Target, a DUF2267 domain-containing protein from Hymenobacteraceae: MIFENYLKDGKTWLHELCTYLGIDDEQKASRIFRAVLHAIRDRIQPGEAIHLGAQLPIIWKGIYFDGFSLHEPVRIRHEDEWLEFIRSKDSGADQADFPTLDHAYYAFQDVMSFLRDHISEGQYQQIAQALHSEITVPA

Starting antibody Fv, each chain numbered sequentially: VH: QITLKESGPTLVKPTQTLTLTCTFSGFSLDDDKIILSWIRQPPGKALEWLASIGEDDAKFNNPSLKSRLTVTKDTSKNQVVLTMTNMDPVDTATYYCARTSREDLRLIGFDVWGQGTLVTVSS VL: DIQMTQSPSSLSTSVGDRVTITCRASQGIYTAVAWYQQKPGKAPKLLIYAASNLQSGVASRFSGSGSGTDFTFTISSLQPEDVATYFCQQVNLSSNTFGQGTKLEIK

Structure prediction before any mutation:
Amino acid sequence: MIFENYLKDGKTWLHELCTYLGIDDEQKASRIFRAVLHAIRDRIQPGEAIHLGAQLPIIWKGIYFDGFSLHEPVRIRHEDEWLEFIRSKDSGADQADFPTLDHAYYAFQDVMSFLRDHISEGQYQQIAQALHSEITVPA
Amino acid sequence: QITLKESGPTLVKPTQTLTLTCTFSGFSLDDDKIILSWIRQPPGKALEWLASIGEDDAKFNNPSLKSRLTVTKDTSKNQVVLTMTNMDPVDTATYYCARTSREDLRLIGFDVWGQGTLVTVSS
Amino acid sequence: DIQMTQSPSSLSTSVGDRVTITCRASQGIYTAVAWYQQKPGKAPKLLIYAASNLQSGVASRFSGSGSGTDFTFTISSLQPEDVATYFCQQVNLSSNTFGQGTKLEIK
Repeated sequence: MIFENYLKDGKTWLHELCTYLGIDDEQKASRIFRAVLHAIRDRIQPGEAIHLGAQLPIIWKGIYFDGFSLHEPVRIRHEDEWLEFIRSKDSGADQADFPTLDHAYYAFQDVMSFLRDHISEGQYQQIAQALHSEITVPA
Repeated sequence: QITLKESGPTLVKPTQTLTLTCTFSGFSLDDDKIILSWIRQPPGKALEWLASIGEDDAKFNNPSLKSRLTVTKDTSKNQVVLTMTNMDPVDTATYYCARTSREDLRLIGFDVWGQGTLVTVSS
Repeated sequence: DIQMTQSPSSLSTSVGDRVTITCRASQGIYTAVAWYQQKPGKAPKLLIYAASNLQSGVASRFSGSGSGTDFTFTISSLQPEDVATYFCQQVNLSSNTFGQGTKLEIK
């Protein structure tokens, strides 16, 4: 009963994310979402990362926090470094979910648009502000 | 073979609500790679994106206009409908329906356009 | 919101000349830029997507380049039928911004 509801919530998010990404491969969409979430988590301040995690359905919260440890936020100074960082989080073979940096760019934009529509406006704006200085984020 | 056609009133009065319909053929909005959008162009001015709709309920509105805009679809009729409230003379423009698609994750830009319809807002 | 600042606003040159139009994004958008041609009374026509990819059916004299904030559109040898207004666009699922345009004329 309880586990089925958590799985349903996780699957609902994944299905909707596929629409934002414009792909029908849910396994690919799940790897993309994980990669972008882990990149955001490790780039922002740990307190902000914890607050973002609180907004996620239980299954995605577990995936988001998998492998998380307290550390200094990763330093990113340029957009291409950010996109490479996202690609570095890809669990797919040879980063094949992001063949080029512009694939990572669009995936990041689509995931941010998805988050904007699925987490609180205040939390989204805080994350967007934290990321804005070196990369474009959806308003 | 892919076509888009805008239809609706060409003259509206200030404060009225504008409703435009885009009728399309040659593709389906059940395709998760396809986004249909409304874009306007005031005479002699730049294009302005208004709203987009994709598969399921994925909808996107220009933030500067979002309180005035509603976009809906009727997949059984191959139609997308734009509703824009509280029209003003500054909203006089040619209104286009346009399609974008994806190459894998990447958006192509607006690769298919309707002919556009001029909507004049005056008393 | 991302602004796309396009230059020049107008350009008059001769048939056979190389034409260069630039676009600057207010923030880094990597390669998410499209270029359009628009003739009077017509809808825009997509020429270039993802900064440098030529759209199917578009003449090879058109090209684009750039990444980050600075983008260039080029006509290698201007033809009479190229008289039009040209626009850049920041391409995004939930936010799209167009440049003000460059009106291209022949001397």

All structures and binding outcomes here are predictions from a modelled interface, not measurements.

## Step 1: Heavy 56

Heavy D56 hydrogen-bonds to target T19. What does heavy D56N do?

Prediction: Predicted binding is improved, and this design becomes the baseline. Heavy N56 only grazes target H15, E16 and T19, while heavy K33 takes over from heavy D32 at target D24, forming a salt bridge. Removing a negative charge near target E16 may help.

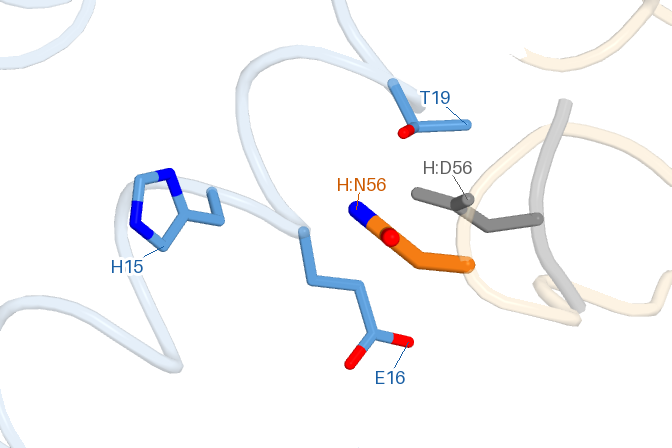
Heavy D56N, with the old side chain gray, the new one orange, and target H15, E16 and T19 blue. Each close-up shows one of several predicted models, with close polar atoms joined by dashes; the text goes by what most predictions agree on, which may be fewer bonds.

## Step 2: Heavy 105

Heavy L105 nestles against target L21, I23, I32 and H103. How does heavy L105H fare?

Prediction: It is far less likely to bind, by the model. No reliable pose emerges. Polar histidine probably suits this largely hydrophobic patch poorly.

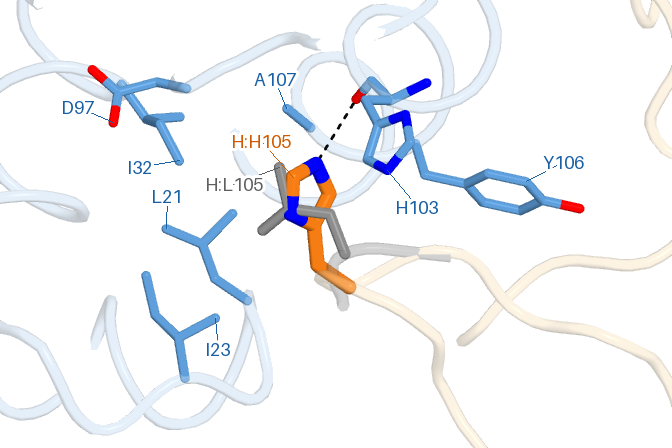
Heavy L105H with target L21, I23, I32 and H103.

## Step 3: Light 27 and 30

Light Q27 brushes target T136, and light Y30 rests against target E79, L83, L101, D102 and Y105. What follows from light Q27Y and Y30E together?

Prediction: A much weaker binder is expected, and the model cannot place it with confidence. Glutamate may be repelled by target E79 and D102, though neither edit is tested alone.

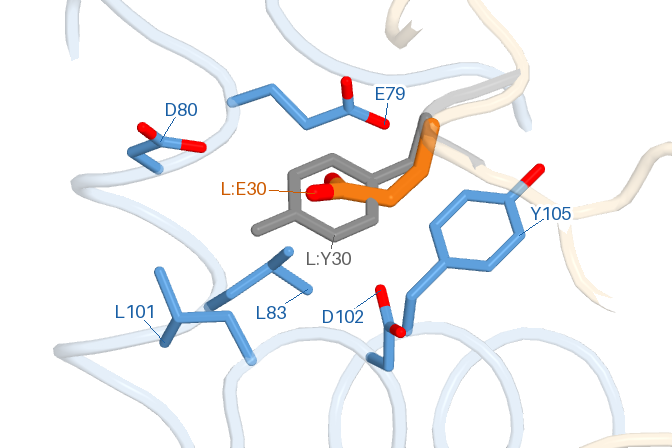
Light Y30E laid onto the baseline pose, with target E79, L83, D102 and Y105.

## Step 4: Light 28 and 30

The backbone of light G28 hydrogen-bonds to target T136, while light Y30 covers the patch around target L101. What about light G28R with Y30H?

Prediction: Predicted binding is greatly reduced. Light R28 keeps the backbone bond. Light H30 hydrogen-bonds to target D102 but loses target E79 and L101, suggesting that its smaller ring covers too little.

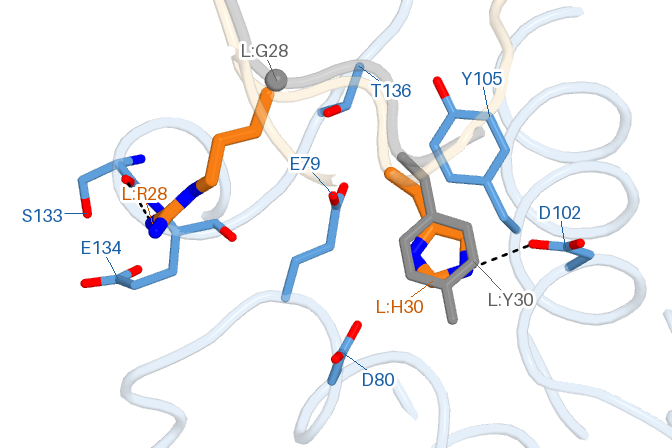
Light G28R and Y30H with target E79, D102, Y105 and T136.

## Step 5: Light 30

Light Y30 contacts target E79, L83, L101, D102 and Y105. What does light Y30H do alone?

Prediction: The design is predicted to bind worse. Histidine bonds to target D102 but gives up target E79 and L83, apparently a poor trade. The larger drop in step 4 suggests that light G28R adds a cost there.

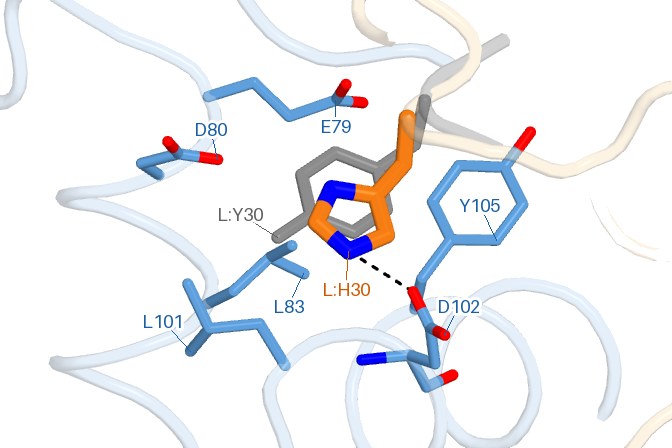
Light Y30H with target E79, L83, L101, D102 and Y105.

## Step 6: Heavy 60 and 106

Heavy F60 leans on target Y20. Heavy R106 lies along target H103 and Y106 and forms a salt bridge with target D102. How do heavy F60L and R106W affect binding?

Prediction: The pair is predicted to bind far worse. Heavy L60 leaves target Y20 and merely skims target R116. Heavy W106 retains target D102 and H103 as neighbours, without the salt bridge or the target Y106 contact. Either edit could be responsible.

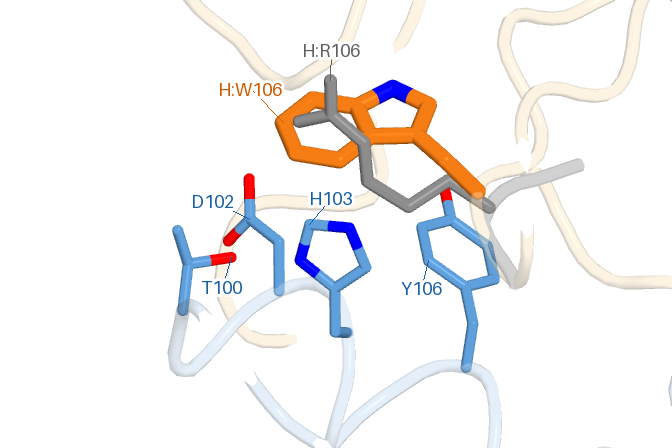
Heavy R106W with target D102, H103 and Y106.

## Step 7: Heavy 105

Heavy L105 sits among target L21, I23, I32 and H103. What happens with heavy L105K?

Prediction: This is expected to be a much weaker binder. The pose changes, putting the lysine by target E79, E134 and T136. As with histidine, the original patch seems to prefer a nonpolar side chain.

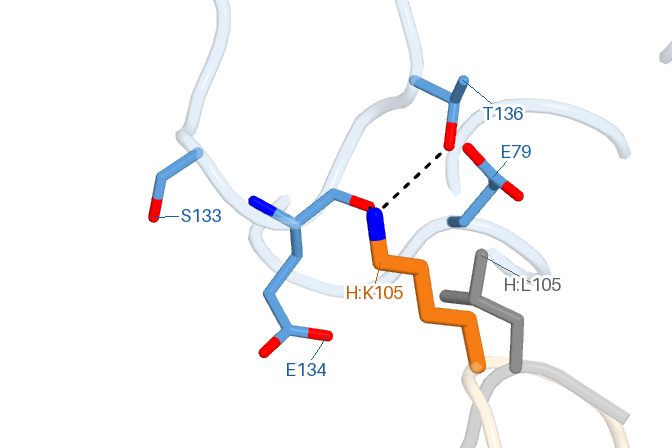
Heavy L105K with target E79, E134 and T136, the old binder laid onto the new pose.

## Step 8: Heavy 106 and light 94

Heavy R106 pairs with target D102, and light S94 hydrogen-bonds to target S113. Where do heavy R106Y and light S94A lead?

Prediction: Predicted binding is reduced. Tyrosine preserves the packing but not the salt bridge, and alanine makes no lasting contact. Losing either polar link may explain the drop.

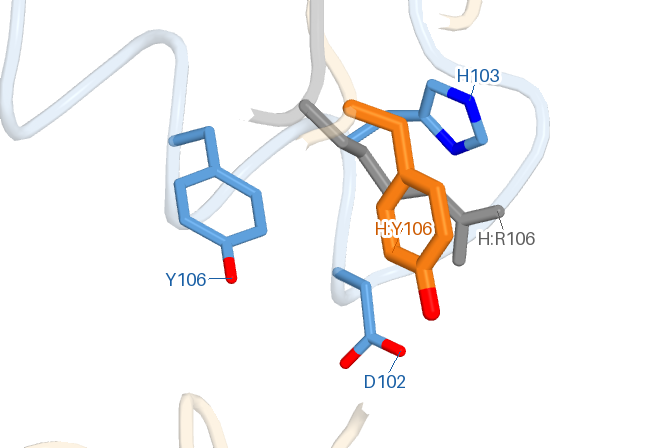
Heavy R106Y with target D102, H103 and Y106.

## Step 9: Light 29

Light I29 has only glancing contact with target Y105 and T136. What does light I29F do?

Prediction: By the model, binding becomes far less likely. The antibody docks differently, with light F29 against target H103 and Y106. The bulkier ring may distort CDR-L1.

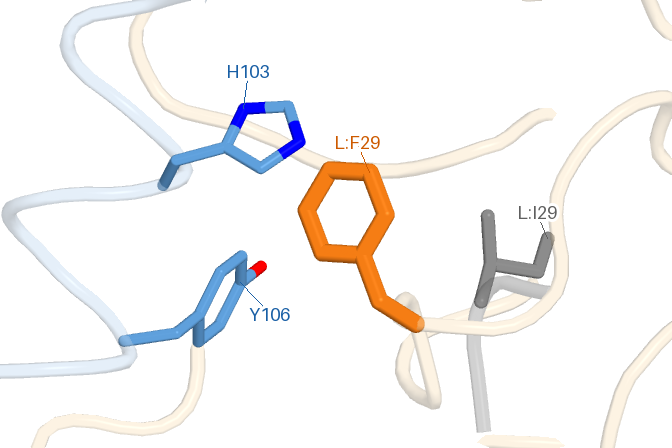
Light I29F with target H103 and Y106, the old binder laid onto the new pose.

## Step 10: Heavy 55 and 60

Heavy E55 touches target T19, and heavy F60 touches target Y20. How do heavy E55R and F60E fare?

Prediction: A weaker binder is expected. Heavy R55 and E60 form salt bridges with target D24 and R116, respectively. These may be outweighed by the costs: heavy E60 sits near negative target D117, the aromatic contact disappears, and heavy K33 loses its own bridge.

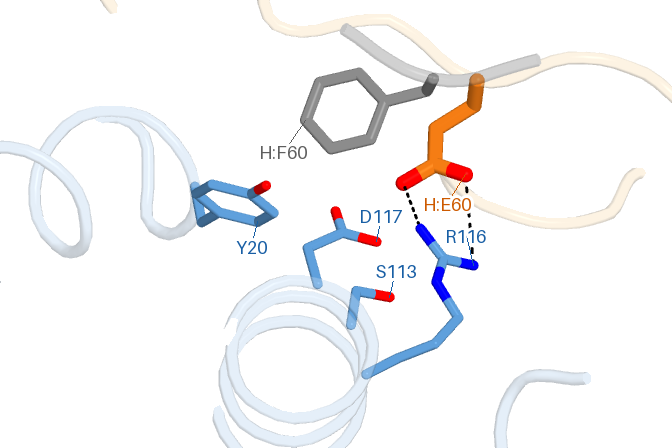
Heavy F60E with target Y20, R116 and D117.

## Step 11: Heavy 56 and 103

Heavy N56 grazes target H15, E16 and T19, and heavy E103 grazes target H103. What comes of heavy N56T with E103T?

Prediction: Predicted binding is sharply reduced, and no dependable pose is found. Such faint contacts do not explain the loss.

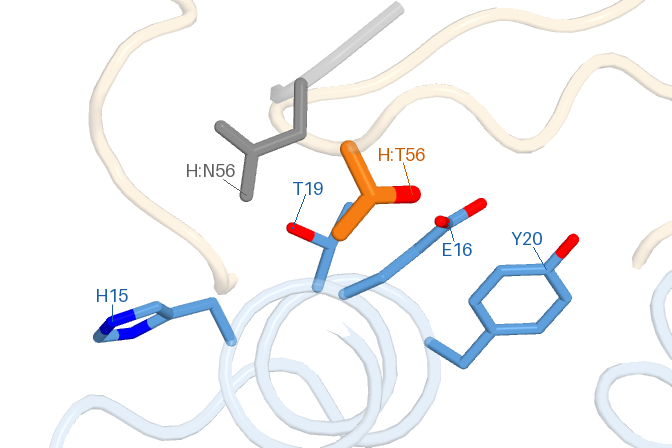
Heavy N56T laid onto the baseline pose, with target H15, E16 and T19.

## Step 12: Heavy 33

Heavy K33 lies against target G22, I23 and D24, with a salt bridge to the last. What does heavy K33S change?

Prediction: Predicted binding is essentially unchanged, and the baseline stays. Serine just reaches target G22, while heavy D32 picks up target I23. The salt bridge appears dispensable.

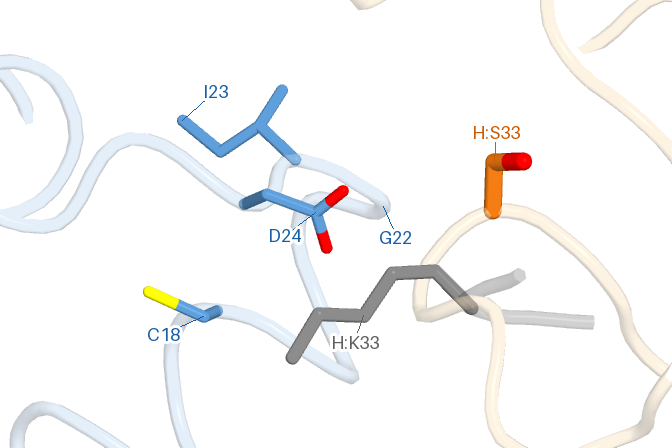
Heavy K33S with target G22, I23 and D24.

## Step 13: Heavy 106 and light 32

Heavy R106 contacts target D102, H103 and Y106, and light A32 sits against target Y105 and Y106. What about heavy R106V with light A32L?

Prediction: The design is predicted to bind much worse, and its placement is uncertain. Valine cannot form the salt bridge, and leucine may crowd the target tyrosines; their effects cannot be separated.

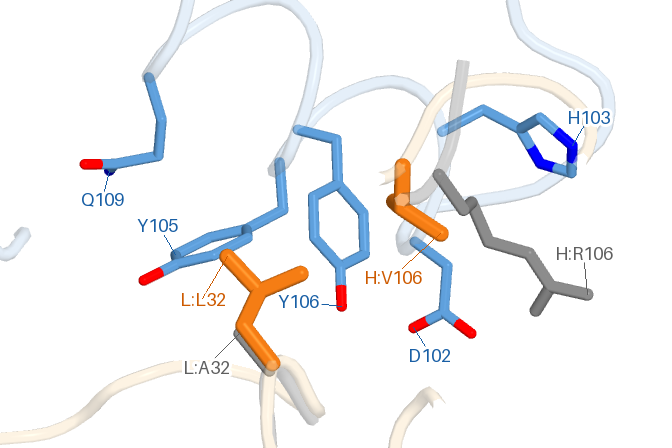
Heavy R106V and light A32L laid onto the baseline pose, with target D102, Y105 and Y106.

## Step 14: Heavy 106 and light 93

Heavy R106 bridges to target D102, and light L93 meets target Y20. What results from heavy R106Y with light L93I?

Prediction: It is less likely to bind, by the model. The new tyrosine keeps target H103 and Y106 but loses D102, and light I93 shifts to target D110. The missing bridge, shared with step 8, is a plausible cause, though never isolated.

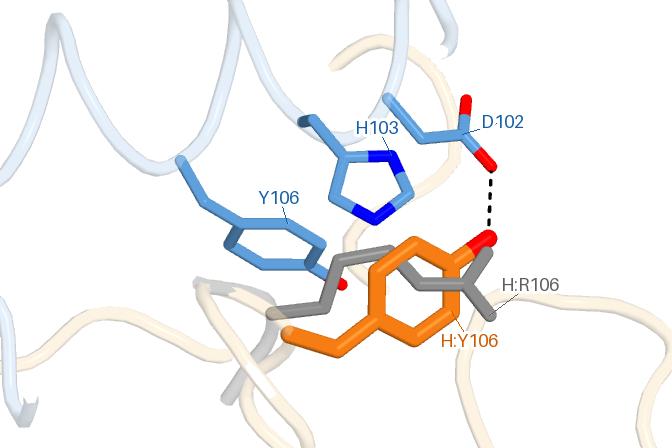
Heavy R106Y beside target D102, H103 and Y106.

## Step 15: Heavy 32 and light 30

Heavy D32 has no consistent target contact, while light Y30 touches target E79, L83, L101, D102 and Y105. How do heavy D32P and light Y30F fare?

Prediction: The design is predicted to bind better and becomes the baseline. Heavy P32 settles against target G22, I23 and D24, as heavy K33 loses its bridge. Light F30 keeps tyrosine's contacts and adds a backbone hydrogen bond to target E79. Proline removes a negative charge near target D24, and phenylalanine may suit the target leucines; either could supply the gain.

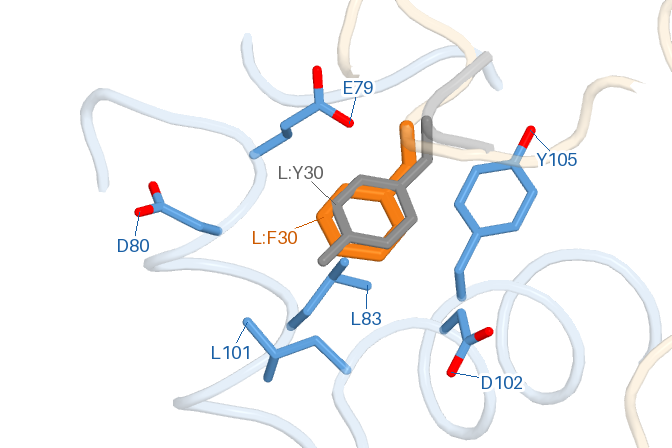
Light Y30F with target E79, L83, L101, D102 and Y105.

## Step 16: Heavy 58

Heavy A58 scarcely reaches target T19. What does heavy A58V do?

Prediction: Predicted binding is about the same, so the edit is not kept. Valine contacts target E16, T19 and Y20, but light F30 loses its backbone bond, perhaps cancelling any benefit.

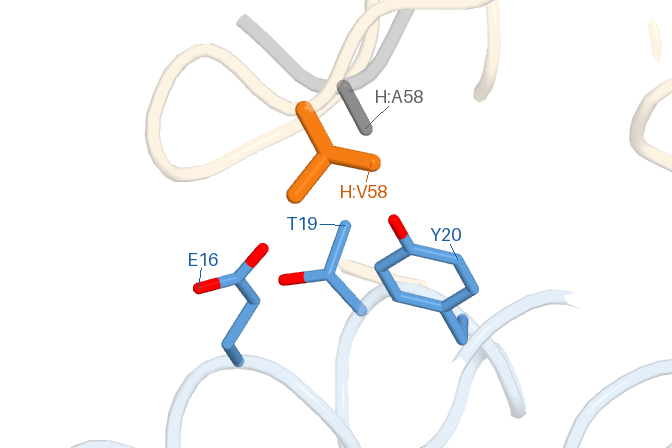
Heavy A58V with target E16, T19 and Y20.

## What the target wants

The best design carries heavy D32P, heavy D56N and light Y30F, and is predicted to bind far better than the start, with a confidently modelled interface.

Its sequence: VH: QITLKESGPTLVKPTQTLTLTCTFSGFSLDDPKIILSWIRQPPGKALEWLASIGENDAKFNNPSLKSRLTVTKDTSKNQVVLTMTNMDPVDTATYYCARTSREDLRLIGFDVWGQGTLVTVSS VL: DIQMTQSPSSLSTSVGDRVTITCRASQGIFTAVAWYQQKPGKAPKLLIYAASNLQSGVASRFSGSGSGTDFTFTISSLQPEDVATYFCQQVNLSSNTFGQGTKLEIK

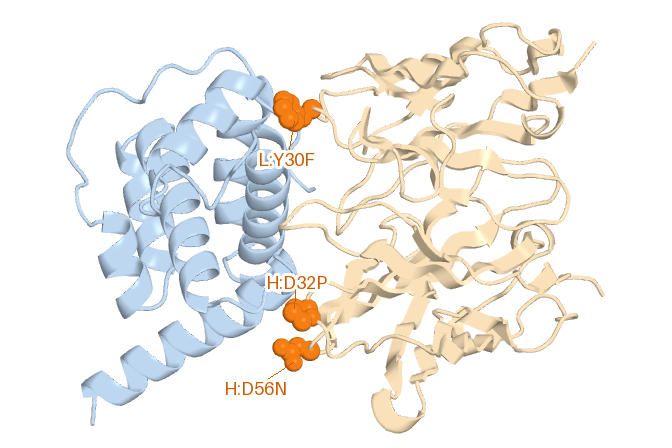
The whole final complex, with the target pale blue, the binder pale orange and the changed side chains as orange spheres.

The predictions favor two nonpolar anchors: leucine at heavy 105 against target L21 and I32, and a six-membered aromatic ring at light 30 against target L83, L101 and Y105. Heavy R102, D104 and R106 supply salt bridges to target D110, K28 and D102, respectively, although the first two are never edited. Neutral asparagine is preferred to aspartate at heavy 56.

Paired edits give less direct support for proline at heavy 32, arginine at heavy 106, heavy F60 and light L93 against target Y20, a small residue at light 32, and light S94 bonded to target S113.

The predictions disfavor polar or charged side chains at heavy 105, histidine at light 30 and a bulky ring at light 29. They also caution against trading established packing for new hydrogen bonds or salt bridges.